# Fitting a helical minibinder to ribosomal protein eS6

This site on the small ribosomal subunit protein eS6 from Natrialba poses a problem of mixed chemistry. Its strands and loops expose hydroxyls, amides, charges and backbone groups among small hydrophobic patches. A binder has to cover the nonpolar surface while finding partners for the polar groups it takes away from water.

Target sequence: MASFTVVVGDPESGSSYQLEAEEQDANRFIGRSIGEEVDGGAVGLDGYTLEITGGSDDAGRPLNGDVQGPNLTEILMEGRQTGYRPQRDGERRRITVRGGEVSNAVAQINASIVERGSTDVDELLSSDE

The starting design is a 63-residue minibinder that meets the target with two helices.

Starting sequence: GDDDEDDVELAYRIMMAQIEIFELARKLKAGNSKETLDELNEAIQYYDELIRIRRERRRERAQ

In silico complex, binder last:
């Protein structure tokens, strides 16, 4: 059975929510790729539409939308230390990434609200015990 | 061109942000702290901005 932590960002409020999709609801994500939409009901956000923006597998390898399918690959990246949150100086790095298609290997999905429902997010989630 | 180099840098930043978000989420589950939650929310806001930029560039290329 698939199970995902789904980190949902709300661009309107600037808030984020750590939600879960299990079993049947998790299956709504399987086979979809970064850039594709999923019904928010899969995480308790009835009436909302989410877009898959990224994610990670259970070993922390990030999903990369430029890689087709759900499998691991190595990519060579060169980063530069610029902007808001520098990570490393501009070294070349081999990074193991997972393709952008969600599979049972995925542990965490990053998603963004792209269409809002009629009920406020906080109201939907507060009715959840 | 210039857009290609910007896209490579954007992809790098997105990958690094995804790694950071995953590490912070694991740290939160292991140590459940307000400080870690605040760090995670900041990392997600940064990540979301990068995703908005990528989404805009993809729409332009799809034309």
């Amino acid at each position: 059975m698939a199970s995902f932590t789904v980190v949902v960002g709300d661009p309107e409020s600037g808030s984020s929510y750590q939600l879960e999709a299990e079993e049947q609801d998790a299956n709504r994500f399987i086979g979809r790729s970064i850039g594709e939409e999923v019904d928010g009901g899969a995480v308790g956000l009835d009436g909302y539409t989410l877009e898959i923006t990224g994610g990670s597998d259970d070993a922390g390898r990030p999903l990369n939308g430029d890689v087709q399918g759900p499998n691991l690959t190595e990519i060579l990246m060169e980063g530069r230390q610029t902007g808001y949150r520098p990570q490393r100086d501009g070294e070349r790095r081999r990074i193991t990434v997972r393709g952008g298609e969600v599979s049972n290997a995925v542990a965490q999905i990053n998603a963004s609200i792209v269409e809002r429902g009629s009920t406020d997010v906080d109201e939907l989630l507060s009715s959840d015990e | 061109g210039d857009d290609d180099e910007d896209d490579v840098e954007l992809a790098y930043r997105i990958m690094m942000a995804q790694i950071e978000i995953f590490e912070l989420a694991r740290k939160l589950k292991a140590g459940n702290s307000k400080e870690t939650l605040d760090e995670l929310n900041e990392a997600i806001q940064y990540y979301d901005e990068l995703i908005r930029i990528r989404r805009e560039r993809r729409r332009e290329r799809a034309q």

All structures and effects on binding described here come from computation, and none has been measured. Each round makes its substitutions in the parent sequence, the best design up to that point.

## Round 1: R52L

R52L is predicted to leave binding essentially unchanged. Neither arginine nor leucine at this position in binder helix 2 keeps a lasting contact with the target, so trading a charge for a hydrophobic group has little to act on. The parent sequence keeps R52.

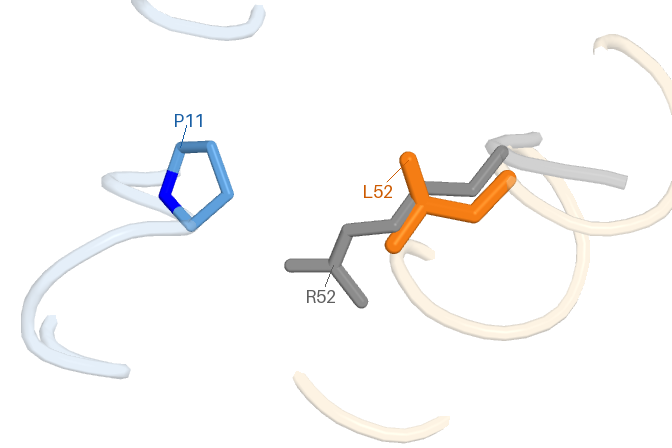
Binder substitution R52L with target P11, showing the old side chain in gray, the new one in orange and the target residue in blue. Each close-up shows one of several predicted models, with close polar atoms joined by dashes; some don't hold up in repeat predictions, and the text doesn't count them.

## Round 2: A25V

A25V is predicted to boost binding greatly. In helix 1, alanine only grazes target Q108, whereas valine rests against it. The added methyl groups probably fill a gap, since even a polar residue like glutamine offers methylene groups for packing. V25 enters the parent sequence.

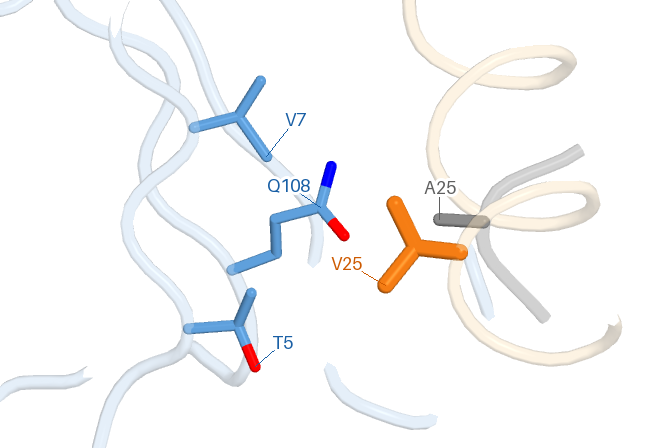
Binder substitution A25V with target T5, V7 and Q108.

## Round 3: D2E, Y12A and K29R

Together, D2E, Y12A and K29R are expected to leave affinity about the same, and none is kept. All lie in helix 1, where position 2 stays free of the target. Binder Y12 covers target M77, G79, R93 and I95, while alanine reaches only M77. Arginine at 29 preserves lysine's hydrogen bond to target T5 and salt bridge to target E20, and adds packing against T5. Either the tyrosine ring contributes little or the arginine offsets its loss.

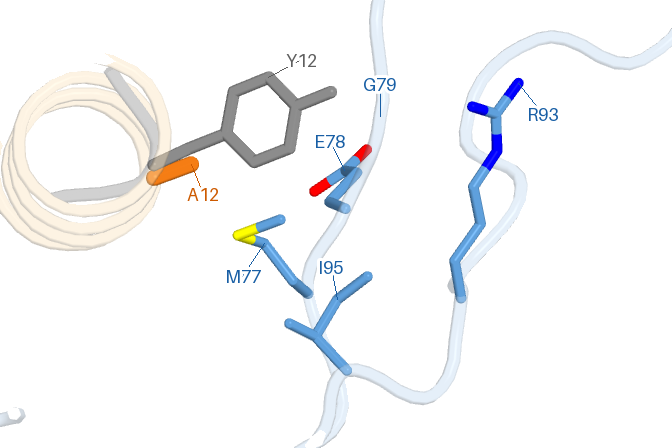
Binder substitution Y12A with target M77, G79, R93 and I95.

## Round 4: D2E and E9M

Predicted binding holds steady with D2E and E9M. Position 2 again finds no partner. In helix 1, E9 skims target E78, G79 and R80, and methionine settles against target Q81 instead. That contact brings no evident benefit, and the parent sequence stands.

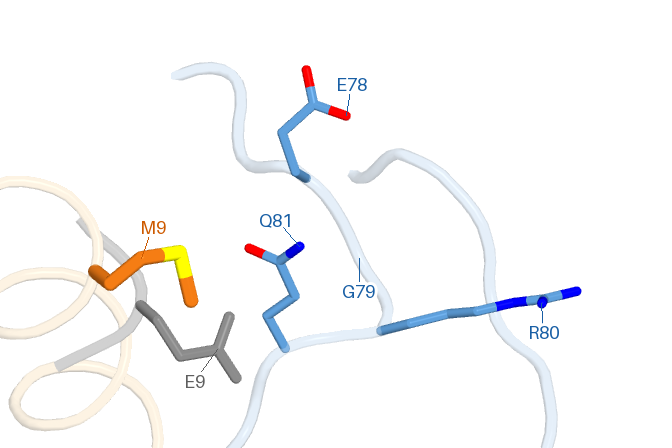
Binder substitution E9M with target E78, G79, R80 and Q81.

## Round 5: L40A

L40A is expected to have little effect on affinity. Shortening this helix 2 side chain removes its packing against target Q18, but binder V25 now reaches that glutamine and binder K29 leans on target T5. These adjustments may compensate. L40 stays.

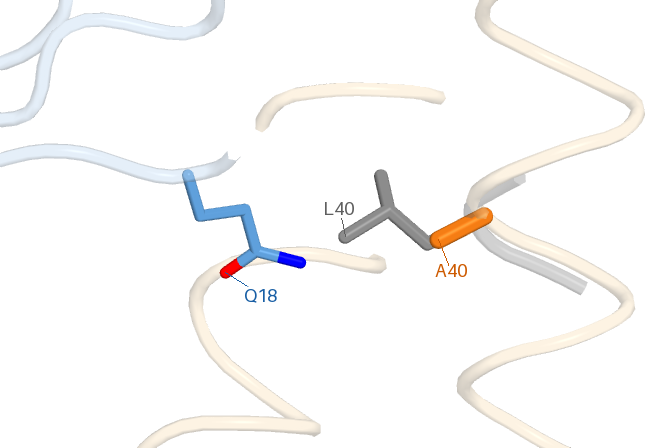
Binder substitution L40A with target Q18.

## Round 6: E9R and Q45K

No appreciable change in binding is predicted for E9R with Q45K. Arginine at 9 only brushes target R80 and T82, and lysine at 45, in helix 2, loses glutamine's hydrogen bond to the backbone of target G14. Binder M15 also shifts from target N64 to M77. The lost bond seems dispensable in this setting, and neither substitution is retained.

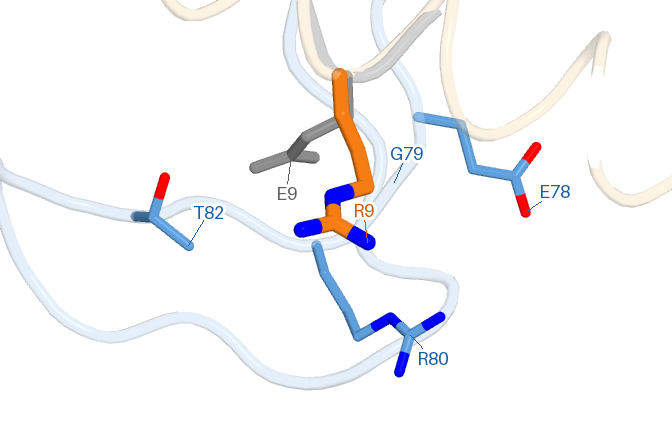
Binder substitution E9R with target E78, G79, R80 and T82.

## Round 7: V8I and Y12R

V8I and Y12R leave expected affinity about where it was. In helix 1, isoleucine gives up valine's contact with target E78, and arginine keeps only target M77 among tyrosine's partners. Along with round 3, this suggests that the broad footprint of binder Y12 is not essential. The parent sequence is unchanged.

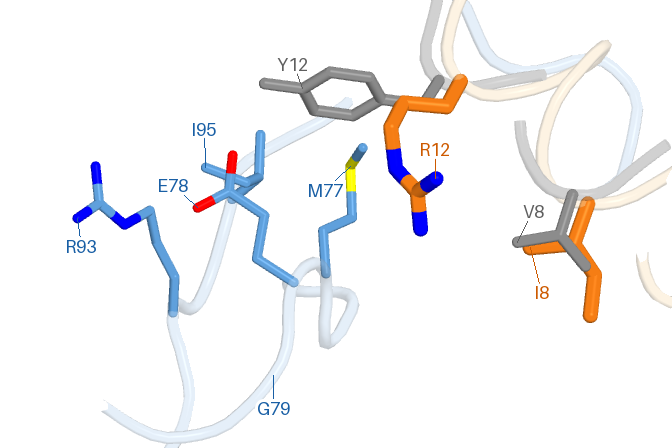
Binder substitutions Y12R and V8I with target M77, E78, G79, R93 and I95.

## Round 8: V8I, V25A and I51M

The combination of V8I, V25A and I51M is predicted to diminish binding sharply and is discarded. In the parent sequence, these positions meet target E78, Q108 and T53, respectively. The variant cannot be placed reliably on the target, so its contacts are unknown. Undoing the gain of round 2 is a likely cause, although I51M may contribute; V8I is tolerated in round 7.

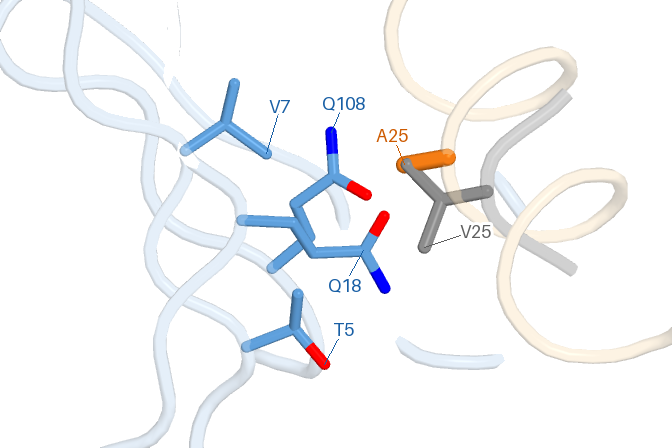
Binder substitution V25A with target T5, V7, Q18 and Q108.

## Round 9: M15L and L37Q

M15L with L37Q is expected to enhance affinity, and both join the parent sequence. Leucine at 15, in helix 1, keeps methionine's contacts with target P62 and N64 and adds I95 and V97, suggesting that its branched tip suits this largely hydrophobic patch.

In helix 2, L37 hardly reaches target Q18, whereas glutamine hydrogen-bonds to target S16. Binder N41 gains a bond to the S16 backbone as binder I44 loses its packing there. Binder V8 and L28 also settle against target M77 and Q18, respectively. Either substitution could account for the gain.

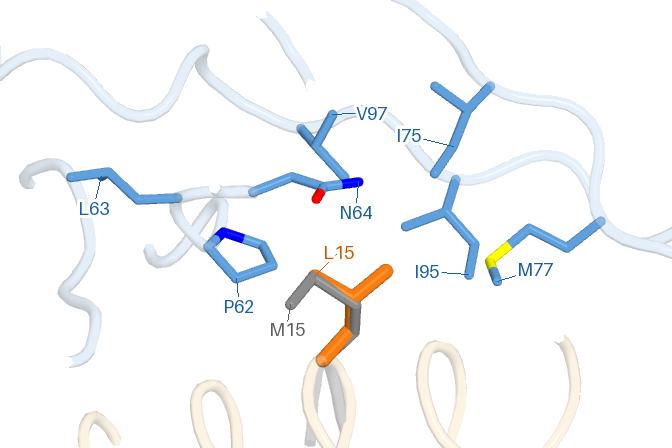
Binder substitution M15L with target P62, N64, M77, I95 and V97.

## Round 10: D2N, Y47S and R58E

D2N, Y47S and R58E are predicted to make little net difference to binding and are not adopted. Position 2 loses only a glancing contact with target R80. In helix 2, serine forfeits tyrosine's hydrogen bonds to target T53 and G54 and its packing against T53 and N110. Glutamate at 58 turns a salt bridge with target D66 into a meeting of like charges.

Binder R54 takes over that salt bridge, and binder Q18 bonds to target N110 while releasing P62 and L63. Such rearrangement may cushion the losses, but the contacts do not fully explain the outcome.

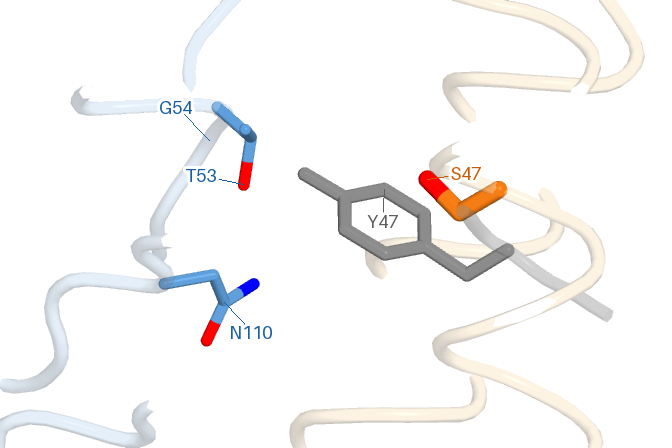
Binder substitution Y47S with target T53, G54 and N110.

## Round 11: A11G

Affinity is expected to stay level with A11G. Both residues lie at the fringe of target M77, though binder V8 loses its packing there and binder F22 leaves target D58. Glycine generally destabilizes helices, but no clear penalty appears at this helix 1 position. A11 remains.

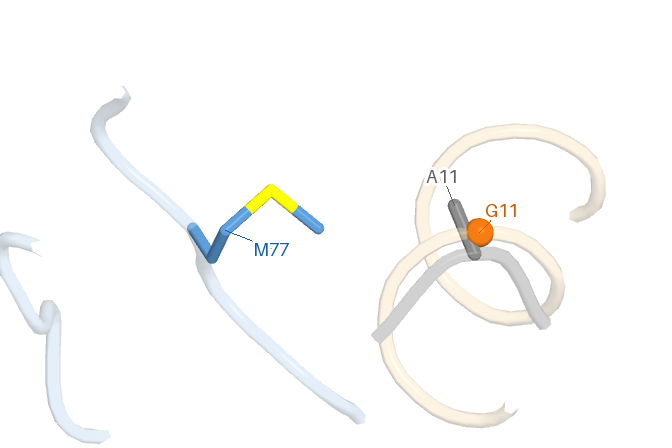
Binder substitution A11G with target M77.

## Round 12: K29H and R55Y

K29H and R55Y together are predicted to diminish binding, so both are dropped. Binder K29 hydrogen-bonds to target T5 and pairs with target E20, while histidine merely grazes T5. In helix 2, tyrosine at 55 loses arginine's salt bridge to target E51 and finds no replacement. Removing long, positive side chains near these acids plausibly explains the decline, but the two effects cannot be separated.

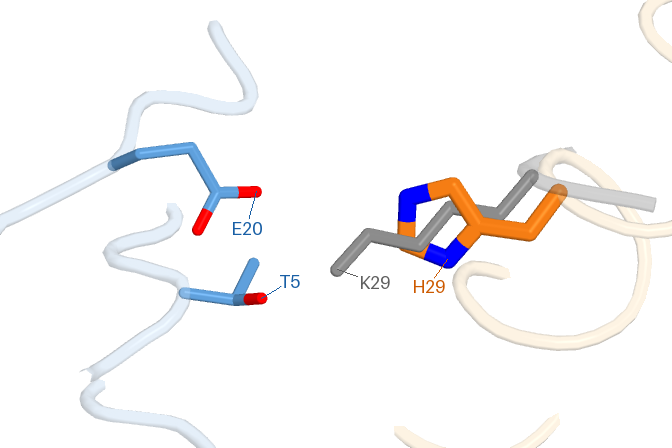
Binder substitution K29H with target T5 and E20.

## Round 13: L15V and L28Y

Pairing L15V with L28Y is expected to reduce affinity. Valine contacts target M77 and I95 but no longer reaches P62, N64 or V97. Further along helix 1, tyrosine at 28 only skims target Q18, against which leucine packs. Valine may be too short for its patch, or tyrosine poorly shaped for its own. The parent sequence retains both leucines.

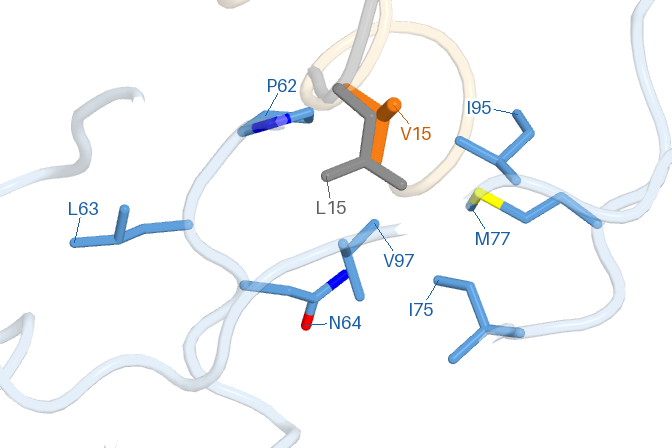
Binder substitution L15V with target P62, N64, M77, I95 and V97.

## Round 14: L10I, R26Q and Q45R

L10I, R26Q and Q45R are jointly predicted to boost binding, and all are carried forward. Arginine at 45 keeps the hydrogen bond to the backbone of target G14 and also lies against that glycine, which has no side chain to obstruct it. Lysine in round 6 does neither, so positive charge alone seems insufficient.

Positions 10 and 26 in helix 1 have no persistent target contact before or after, though indirect effects remain possible. The gain comes despite binder K29 losing its salt bridge to target E20 and binder L28 loosening from target Q18.

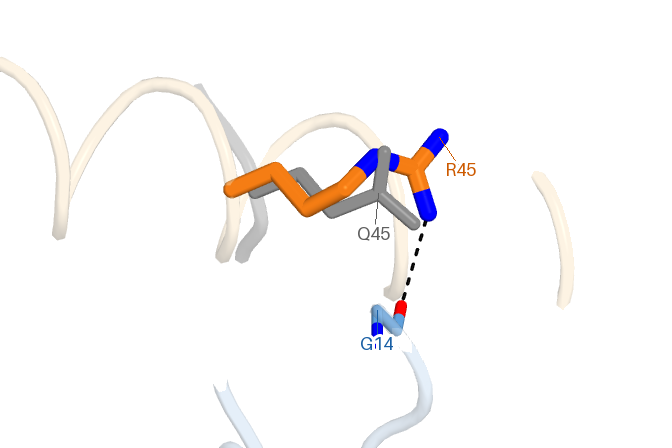
Binder substitution Q45R with target G14.

## Round 15: E9R, L28V and N41F

E9R, L28V and N41F are predicted to diminish binding and are set aside. Positions 9 and 28 have marginal contacts at most. Binder N41, however, sits against target S15 and hydrogen-bonds to the side chain and backbone of target S16. Phenylalanine cannot form those bonds and only brushes the surface, while binder Q37 also releases S16. Disruption of this polar cluster is the likeliest cause, although binder Y12 and K29 lose some packing too.

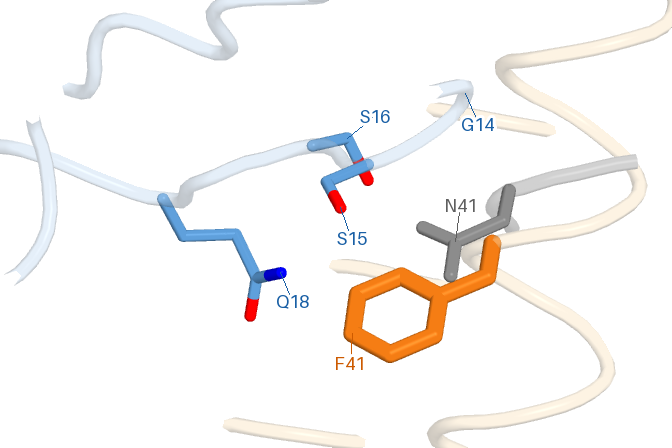
Binder substitution N41F with target G14, S15, S16 and Q18.

## Round 16: V8R, L40K and R45Q

Introducing V8R, L40K and R45Q is expected to reduce affinity. Position 8 stays peripheral, lysine at 40 replaces packing against target Q18 with a hydrogen bond, and glutamine at 45 keeps its bond to target G14 but loses the packing. Binder Q37 and N41 also give up contacts along target S15 and S16. The result fits a useful role for binder R45 without isolating it, and the parent sequence stands.

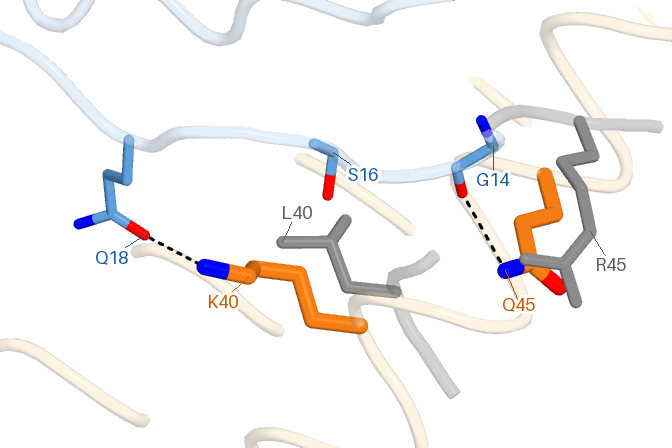
Binder substitutions L40K and R45Q with target G14, S16 and Q18.

## Round 17: F22Y, N41Y and R55Y

F22Y, N41Y and R55Y are predicted to diminish binding severely, and none is kept. In helix 1, tyrosine at 22 preserves packing against target S56, G60 and Q108 and adds a hydrogen bond to the D58 backbone. The damage more probably arises in helix 2. Tyrosine at 41 loses asparagine's bonds to target S16, binder Q37 and R45 lose their bonds to the same strand, and position 55 again surrenders its salt bridge to target E51.

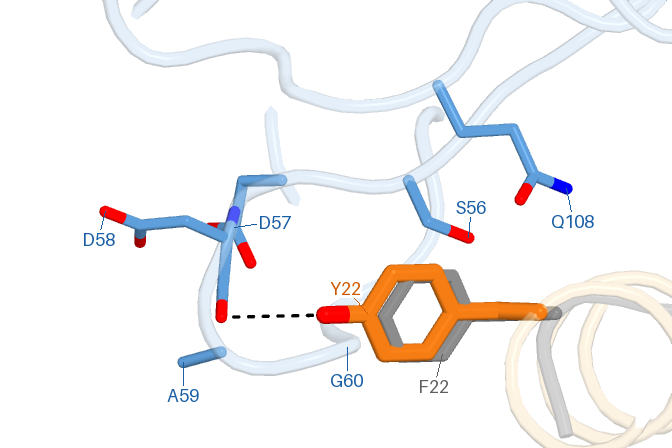
Binder substitution F22Y with target S56, D58, G60 and Q108.

## Round 18: I44V

I44V is expected to be roughly neutral for affinity. In helix 2, isoleucine lightly touches target V7, G9 and S16. Valine packs against S16, while binder Q37 loses its hydrogen bond to that serine. The changes may cancel or may both be minor, and I44 is retained.

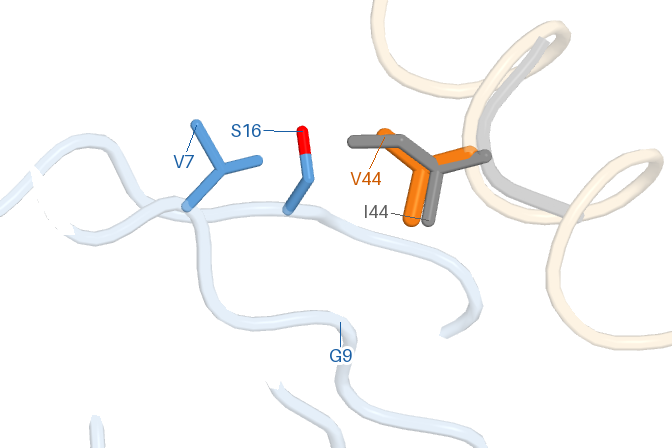
Binder substitution I44V with target V7, G9 and S16.

## The design carrying L10I, M15L, A25V, R26Q, L37Q and Q45R

The best design overall is the parent sequence established in round 14. It is predicted to bind far better than the starting design, and its interface is modelled with confidence.

Final sequence: GDDDEDDVEIAYRILMAQIEIFELVQKLKAGNSKETQDELNEAIRYYDELIRIRRERRRERAQ

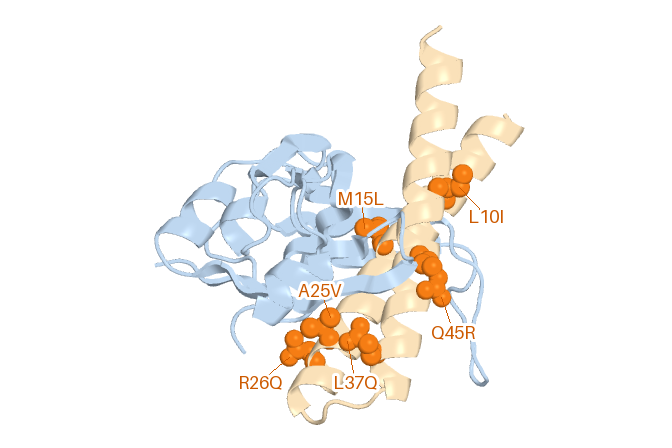
The whole final complex, with the target in pale blue, the binder in pale orange and side chains that differ from the start as orange spheres.

## What this target wants from a binder

On helix 1, the predictions favor well-fitted aliphatic side chains. Valine at 25 against target Q108 has the clearest support, as the only gain traced to a single substitution. Leucine at 15 appears to suit the patch around target P62 and V97, though it is never tested alone. Binder Q18 bonds to the backbone of target G55 and L63, with binder I19 and F22 packing nearby, but their individual contributions are unknown.

On helix 2, the predictions favor polar partners for the target strand from G14 to S16: a small amide at 41, arginine at 45 and, less certainly, glutamine at 37. They also favor keeping arginine at 55 opposite target E51. Binder Y12, Y47 and R58 look well engaged, yet variants replacing them hold level, so a visible contact need not be an essential one.

The changes to avoid, according to these predictions, are shrinking binder position 25 or 15, placing an aromatic ring at 41, and exchanging the charge at 55 for tyrosine. Apart from position 25, these cautions rest on combined substitutions and remain inferences.